The starting design was an 88-residue minibinder set edge to edge with a strand of its target, a STAS domain-containing protein from Flavobacteriaceae.

Target sequence: MALQISEKKGIFYLKGKINCTTVKSFITYFEHYISQNKKTVINLDKIKEIDSDGLKAIKKLRALAIKNQKIFSTIGNGAKDIFNRLNPAS

Starting binder: NDDDRAVLRIFAFDEDEEGEVNVIIHVRLRDDDEDRRFVYVAGGVRPRNIRRLRRRFARVIRRALREGEEIEELMDRLMDLLEEFIEN

Here is the predicted structure of the unmutated complex.
Amino acid sequence: MALQISEKKGIFYLKGKINCTTVKSFITYFEHYISQNKKTVINLDKIKEIDSDGLKAIKKLRALAIKNQKIFSTIGNGAKDIFNRLNPAS
Amino acid sequence: NDDDRAVLRIFAFDEDEEGEVNVIIHVRLRDDDEDRRFVYVAGGVRPRNIRRLRRRFARVIRRALREGEEIEELMDRLMDLLEEFIEN
């Protein structure tokens, strides 16, 4: 039910869940980081769950970064699954 | 020098109608060649338990530093500990 966020060499490694119980803190943490930095990279390899609230949160952070001329990227196997669910053209 | 190998800060915010808050827990460890920072976030935490949560996090961290526990194992242990404080 919790979310762990660790940073190593400029990449954030997330473990746990991004869902209704963690999403508000997730947004709060990364909104602050995006405001202070030009680039934010999140590795989702260890994420066990992203529900609809989690997907909306990622979309919100991406939109915020674009609006403020910042770079926001998600990487890892979880990111591929997220993008497929957001863009089901395949 | 004798107190800054570990920094632990807890922020609590947005109490809901059930009286539970969101927490953000920052951990920073400076040990020899490493300066590691990691964060735990969760909702559904009772405010009355935050002092106990802090004490238990601090105890686990101090023991890990004293015994040389690998950081990845410590990070997992702290995750499991936080889960004990989340209401369902």

Every structure and every change in binding here came from computation, not measurement.

The binder's third strand made backbone hydrogen bonds from Arg37, Val39, Ala42's neighbour Val41, and Gly43 to target Glu7, Ile5, Leu3 and Thr21, respectively. On one side, binder Phe13, Ile24 and His26 lay against the target helix bearing Ser25 and Tyr29. On the other, the binder's second helix covered the target's N-terminus.

## Round 1

The first binder mutations were Val39→Thr, Arg46→Pro, Met75→Lys and Glu83→Ala. On the target, Val39 had touched Ile5 and Tyr29, Met75 had touched Gln4, and Glu83 had met Met1 and Ala2; Arg46 had no steady partner. The prediction was a probable wash. Thr39 kept valine's contacts, Lys75 added a hydrogen bond to target Ser6, and Ala83 lost contact, so gains and losses may have cancelled.

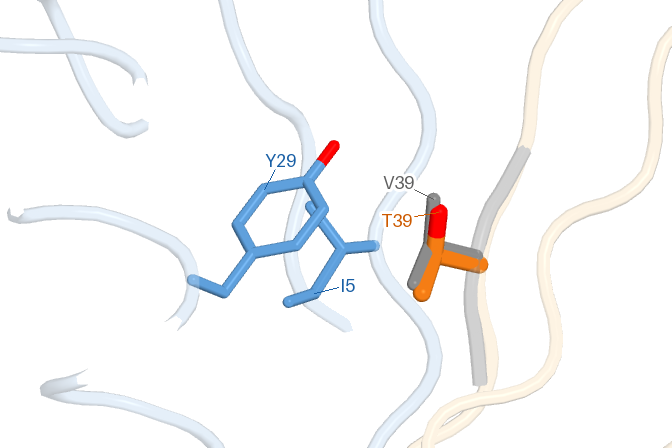
Val39→Thr, with the old side chain gray, the new one orange, and target Ile5 and Tyr29 blue. Here and below, any dashes link polar atoms that lie close in one sampled model; a bond that most other predictions lack is treated as absent in the text.

## Round 2

Leu82→Gln and Glu83→Leu changed residues resting on target Ala2, with Glu83 also bonding to its backbone and touching Met1. With these made, the binder was expected to grip more loosely than the starting design. Gln82 only grazed target Ala2, Leu83 kept just Met1, and binder Asp14 lost its salt bridge to target Lys24. Uncovering the target's Ala2 may have outweighed new packing along its helix.

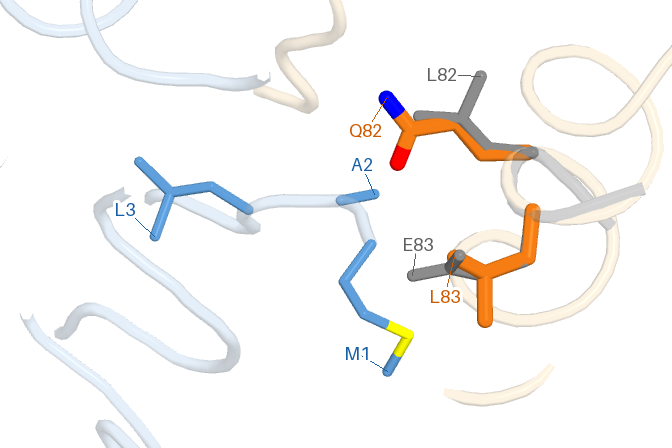
Leu82→Gln and Glu83→Leu beside target Met1, Ala2 and Leu3.

## Round 3

Asp76→Ser and Met79→Ile replaced a salt bridge to target Lys15 and a side chain lying across target Ala2, Leu3 and Gln4. The computed verdict was strongly destabilizing for binding. No reliable bound arrangement emerged. Either the charge or methionine's flexible reach could have mattered.

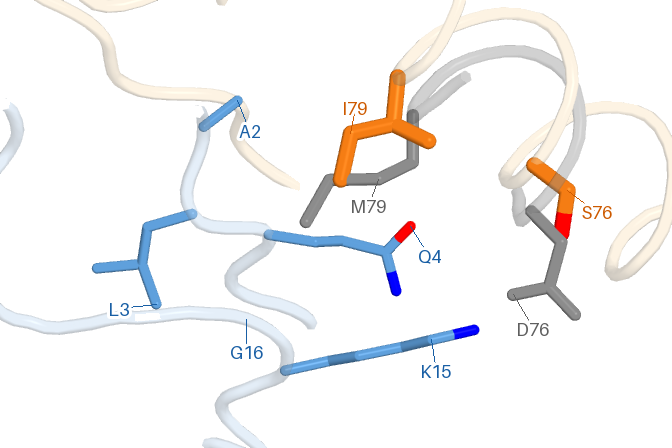
Asp76→Ser and Met79→Ile with target Ala2, Leu3, Gln4, Lys15 and Gly16.

## Round 4

Next came Phe38→Ile and Glu83→Asp. Phe38 had leaned on target Ser6, and Glu83 on target Met1 and Ala2. Together the mutations improved the predicted affinity, and this became the working design. Ile38 reached target Gln4 as well as Ser6, while Asp83 kept the Met1 contact and the bond to Ala2's backbone. A β-branched residue may suit the pairing strand, though neither mutation was tested alone.

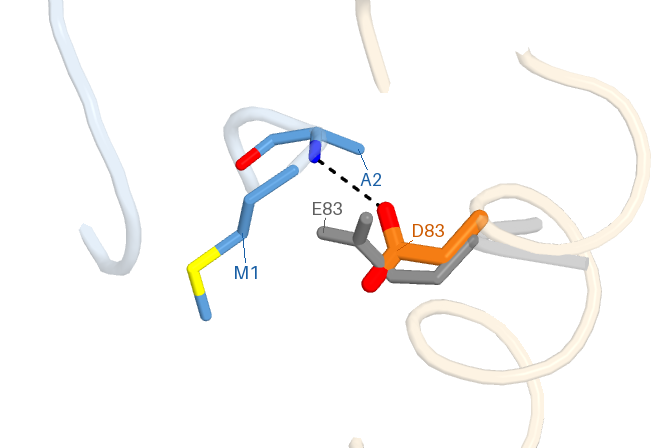
Glu83→Asp beside target Met1 and Ala2.

## Round 5

Val41→Ala trimmed a residue that paired with target Leu3 and sat against Leu3 and Ser25. The modelling suggested a more potent binder, and the mutation was carried forward. Ala41 kept those contacts, although binder Arg37 lost its backbone bond to target Glu7. The contacts alone did not explain the gain; perhaps a methyl group fitted more easily between the target's strand and helix.

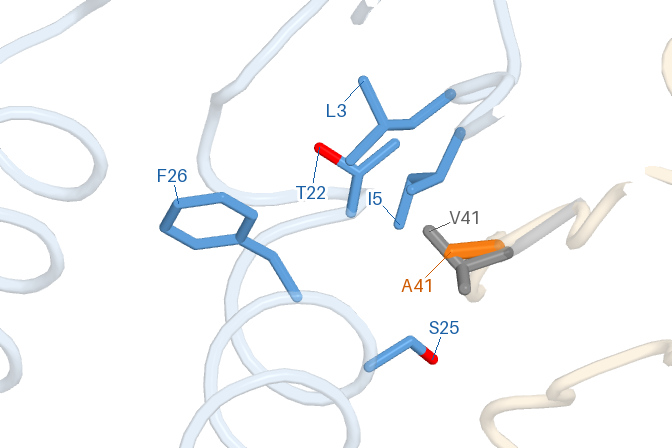
Val41→Ala among target Leu3, Ile5, Thr22, Ser25 and Phe26.

## Round 6

This round combined Arg28→Asp, Leu29→Ser, Ala41→Val and Arg46→Pro. Only Ala41 had steadily touched the target, at Leu3 and Ser25. A large impairment was predicted. Val41 kept those contacts and the bond to target Glu7 returned, but binder Phe13 came off the target helix. Valine probably contributed, and the other mutations may have disturbed the binder's sheet.

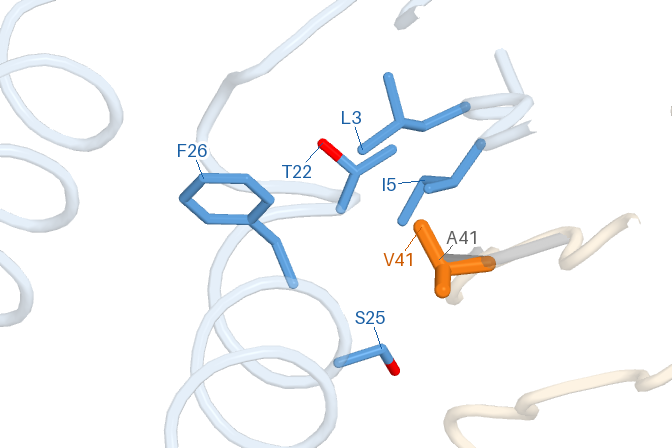
Ala41→Val among target Leu3, Ile5, Thr22, Ser25 and Phe26.

## Round 7

Asp14→Glu, Asn22→Gly, His26→Gln and Asp76→Leu came together. On the target, Asp14 had brushed Lys24, Asn22 had rested on it, His26 had touched Tyr29, and Asp76 had paired with Lys15. The expected grip was far looser than the working design's. Glu14 gained a salt bridge to target Lys24, but Gly22 and Gln26 offered little or no contact, and Leu76 met target Lys15 without balancing its charge. Any of those losses could have been responsible.

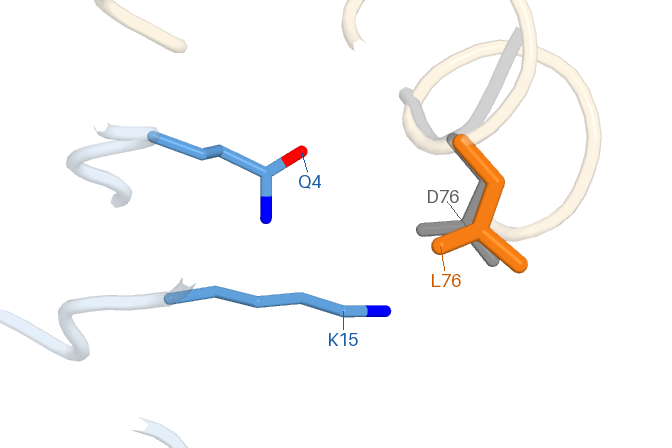
Asp76→Leu beside target Gln4 and Lys15.

## Round 8

The mutations were Asp14→Gly, Pro47→Leu, Ala58→Glu and Met75→Gln. Asp14 had grazed target Lys24, Met75 had packed and hydrogen-bonded with target Gln4, and the others had no steady partner. The set was computed to stabilize binding, and all four entered the working design. Gln75 kept only the packing, while binder Tyr40 regained a hydrogen bond to target Gln4. The other three made no steady contact, so the benefit may have come partly through the binder's own fold.

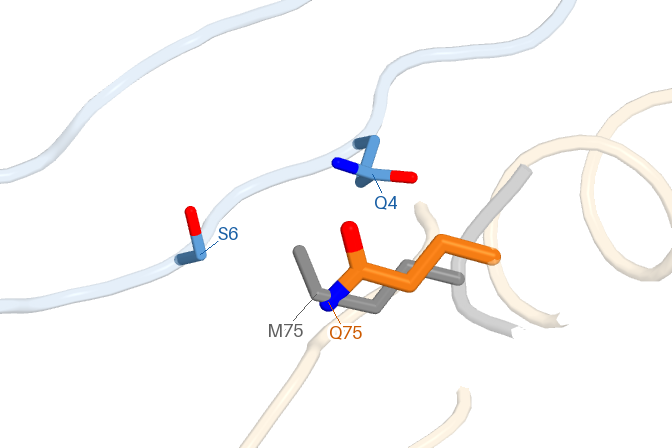
Met75→Gln beside target Gln4 and Ser6.

## Round 9

Phe13→Tyr added a hydroxyl to a ring lying on target Ser25 and Thr28. Predicted affinity was severely compromised. Tyr13 hydrogen-bonded to target Ser25 instead of packing, and other binder residues lost contacts with target Leu3, Lys24 and Tyr29. Accommodating the hydroxyl probably shifted a close-fitting surface.

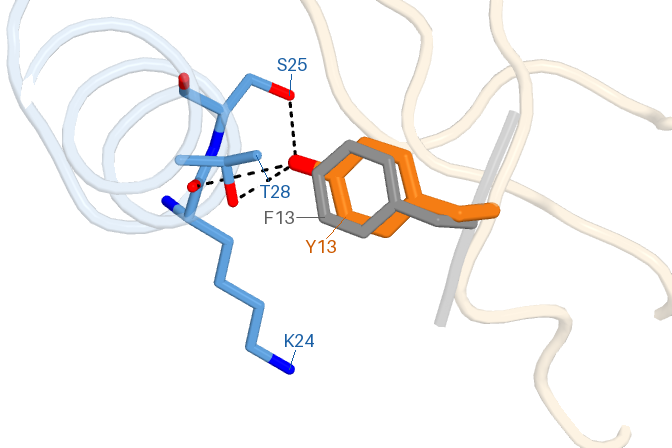
Phe13→Tyr against target Lys24, Ser25 and Thr28.

## Round 10

Ile38→Leu and Ala41→Gln altered the pairing strand, where Ile38 had touched target Gln4 and Ala41 had met target Leu3 and Ser25. The modelling pointed to a far less potent binder, with no dependable placement on the target. Glutamine was plausibly too large for position 41, though leucine's share was unresolved.

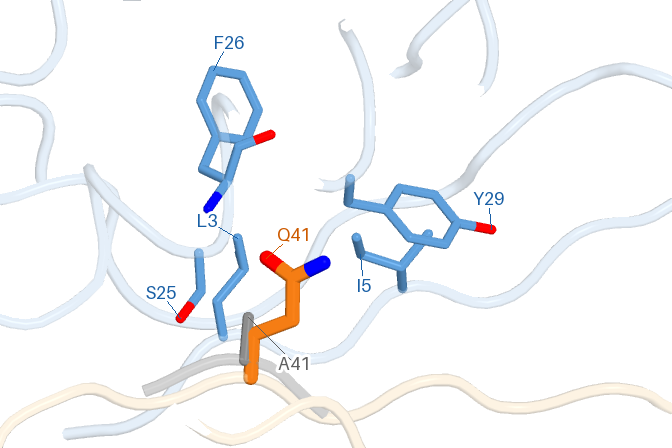
Ala41→Gln among target Leu3, Ile5, Ser25, Phe26 and Tyr29.

## Round 11

Ile38→Phe, Ala41→Val, Gln75→Met and Asp83→Glu restored starting residues. On the target, Ile38 and Gln75 had touched Gln4, Ala41 had met Leu3 and Ser25, and Asp83 had held Met1 and Ala2. The prediction was a probable impairment, and a large one. Phe38 moved to target Ser6, binder Val39 stopped packing against target Ile5, and binder Tyr40 lost its bond to Gln4. Bulkier residues may have seated the strand less well.

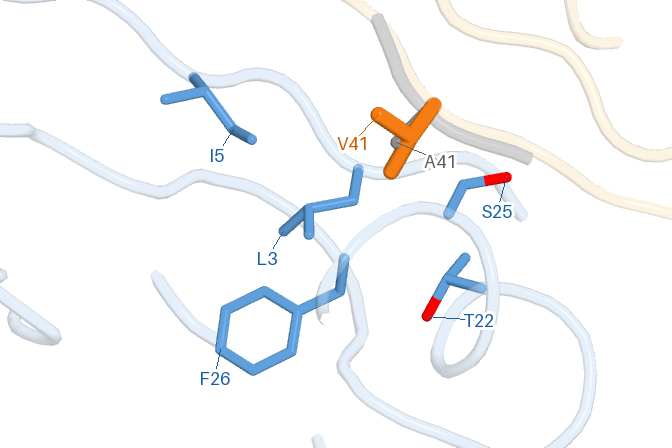
Ala41→Val with target Leu3, Ile5, Thr22, Ser25 and Phe26.

## Round 12

Ile38→Val and Ala41→Arg revisited the residues facing target Gln4 and target Leu3 and Ser25, respectively. Once they were made, the binder was expected to hold far more loosely. No convincing complex formed in the model, most likely because a long, charged arginine could not fit where alanine had sat.

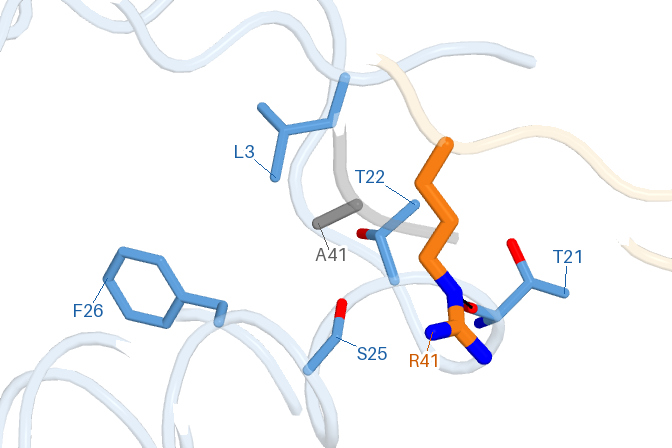
Ala41→Arg among target Leu3, Thr21, Thr22, Ser25 and Phe26.

## Round 13

Phe13→Asn put a small amide in place of the ring on target Ser25 and Thr28. The computed verdict was heavily destabilizing for binding. Asn13 found no steady partner, and the binder's second strand lost contacts with target Lys24, Ser25 and Thr28. Taken with the tyrosine result, this suggested a need for nonpolar bulk here.

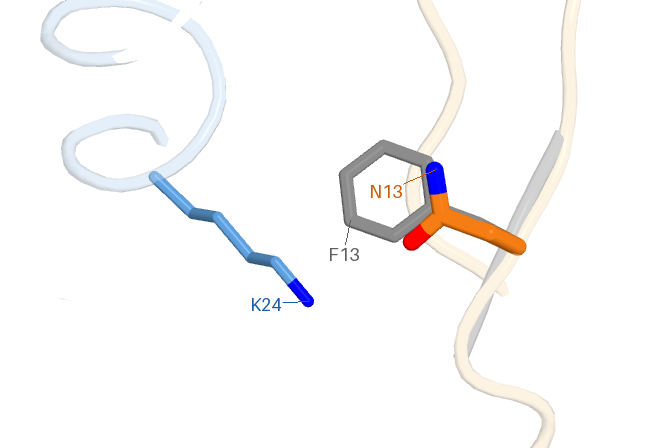
Phe13→Asn near target Lys24, with the old binder laid onto the new pose.

## Round 14

Ile38→Phe and Tyr40→Phe changed residues lying against target Gln4, to which Tyr40 also hydrogen-bonded. The pair gave a much lower predicted affinity. Phe40 kept the packing without the bond, and Phe38 merely skimmed target Ile5 and Ser6. Weaker engagement of target Gln4 was a plausible cause, with either mutation implicated.

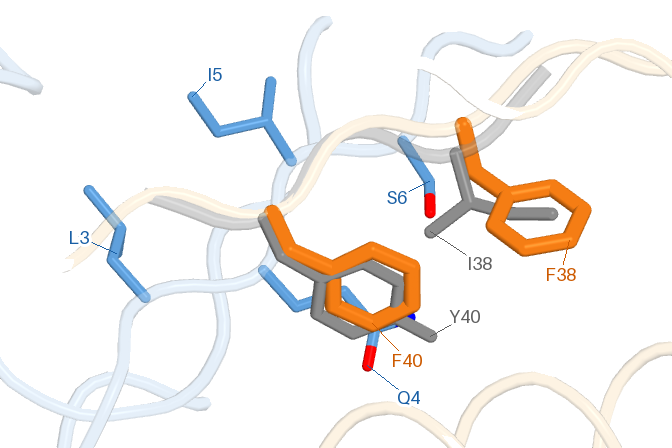
Ile38→Phe and Tyr40→Phe along target Leu3, Gln4, Ile5 and Ser6.

## Round 15

This round made Val23→Arg, Val39→Leu, Tyr40→Gly and Ala42→Tyr. The backbones of Val23 and Ala42 had bonded to target Ser25, Val39 had met target Ile5 and Tyr29, and Tyr40 had held target Gln4. The variant was modelled as much less potent at binding and could not be placed with confidence. Glycine may have loosened the strand while the larger residues crowded the interface.

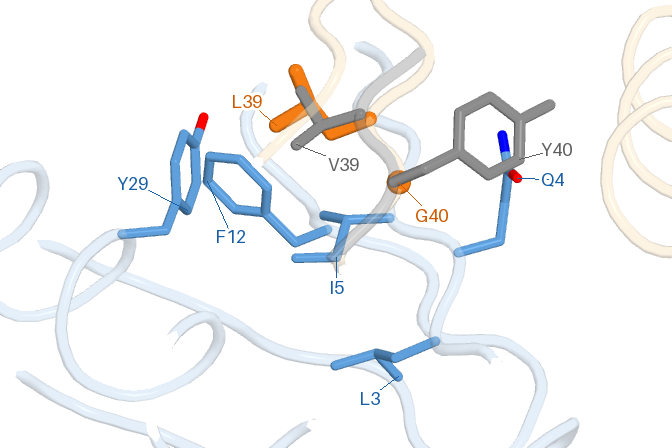
Val39→Leu and Tyr40→Gly with target Leu3, Gln4, Ile5, Phe12 and Tyr29.

## Round 16

Ile38→Val shortened a side chain resting on target Gln4. It was predicted to be a wash, and the working design kept isoleucine. Val38 still touched Gln4, so either β-branched residue seemed adequate, which pointed to arginine as the trouble in round 12. Binder Tyr40 lost its bond to target Gln4 at no evident cost.

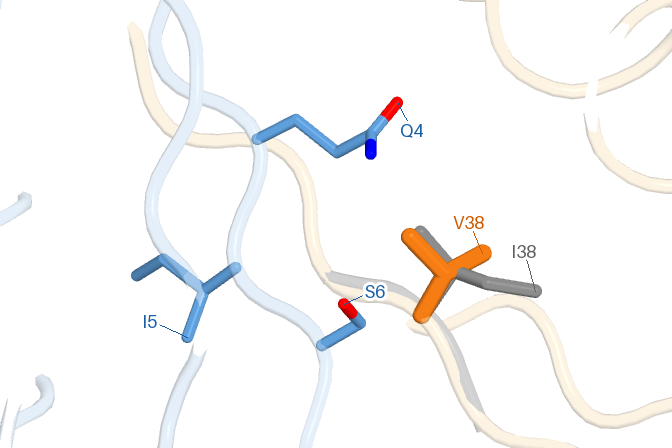
Ile38→Val beside target Gln4, Ile5 and Ser6.

## Round 17

Ile24→Lys, Arg37→Ser, Met79→Gln and Asp83→Tyr spanned the interface. Binder Ile24 had lain on target Ser25, Thr28 and Tyr29, Arg37 had brushed the target strand, and Met79 and Asp83 had covered the target's N-terminus. The expected grip was far weaker, and no trustworthy bound structure emerged. Putting polar groups at the packing positions 24 and 79 was one likely cause.

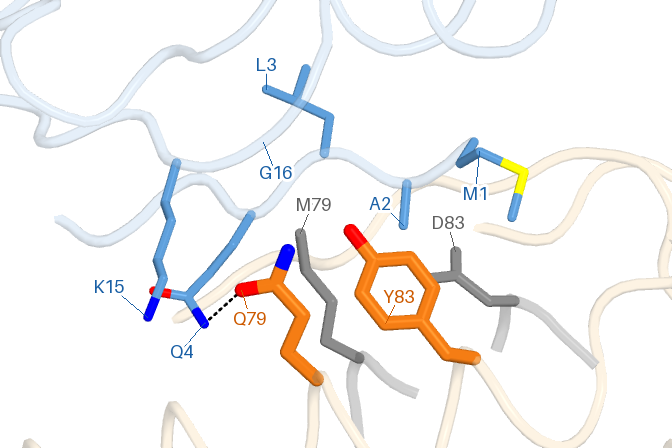
Met79→Gln and Asp83→Tyr with target Met1, Ala2, Leu3, Gln4, Lys15 and Gly16.

## Round 18

Ile86→Leu moved the branch point of a loop residue touching target Ala2 and Thr21. The change was computed to destabilize binding. Leu86 kept target Ala2 but traded Thr21 for Met1, suggesting that shape mattered here as well as hydrophobicity.

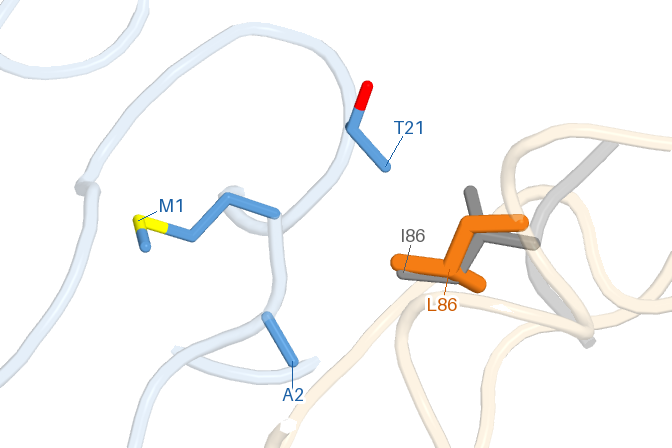
Ile86→Leu beside target Met1, Ala2 and Thr21.

## Round 19

Leu29→Gly, Asp32→Asn, Arg77→Glu and Glu87→Val changed binder residues with no steady target contact. Predicted affinity was compromised. The replacements made none either, and although binder Tyr40 lost its bond to target Gln4, that had been tolerated before. The contacts left the result unexplained; glycine may have weakened the binder's second strand.

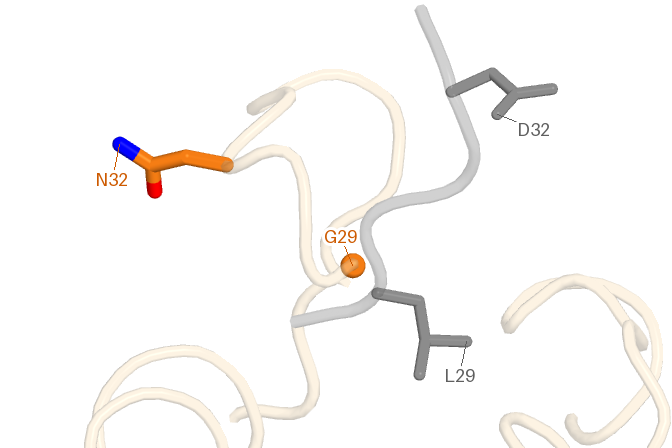
Leu29→Gly and Asp32→Asn, with no target residue near enough to draw.

## The resulting design

The best design was the one from round 8, predicted to bind far better than the start. It carried Asp14→Gly, Phe38→Ile, Val41→Ala, Pro47→Leu, Ala58→Glu, Met75→Gln and Glu83→Asp.

Final binder: NDDDRAVLRIFAFGEDEEGEVNVIIHVRLRDDDEDRRIVYAAGGVRLRNIRRLRRRFERVIRRALREGEEIEELQDRLMDLLDEFIEN

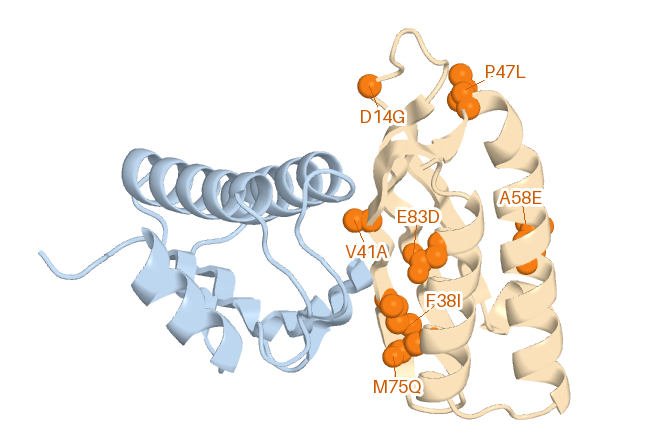
The final complex, target pale blue and binder pale orange, with side chains that differ from the start as orange spheres.

## What the target wants

The predictions favored a binder strand paired with target Leu3, Ile5 and Thr21, carrying isoleucine or valine at 38, Val39 and Tyr40 against target Ile5 and Gln4, and a small alanine at 41. Against the target helix they favored nonpolar packing from binder Phe13, with Ile24 alongside. Over the target's N-terminus they favored binder Met79, Leu82 and Ile86, with acidic residues at 76 for target Lys15 and at 83 for the backbone of target Ala2, though of these only position 86 was tested alone.

They argued against anything larger than alanine at 41, a polar group at 13, leucine at 86 and probably an aromatic ring at 38. Nor did they reward a new hydrogen bond or salt bridge that came at the expense of close packing on the target helix.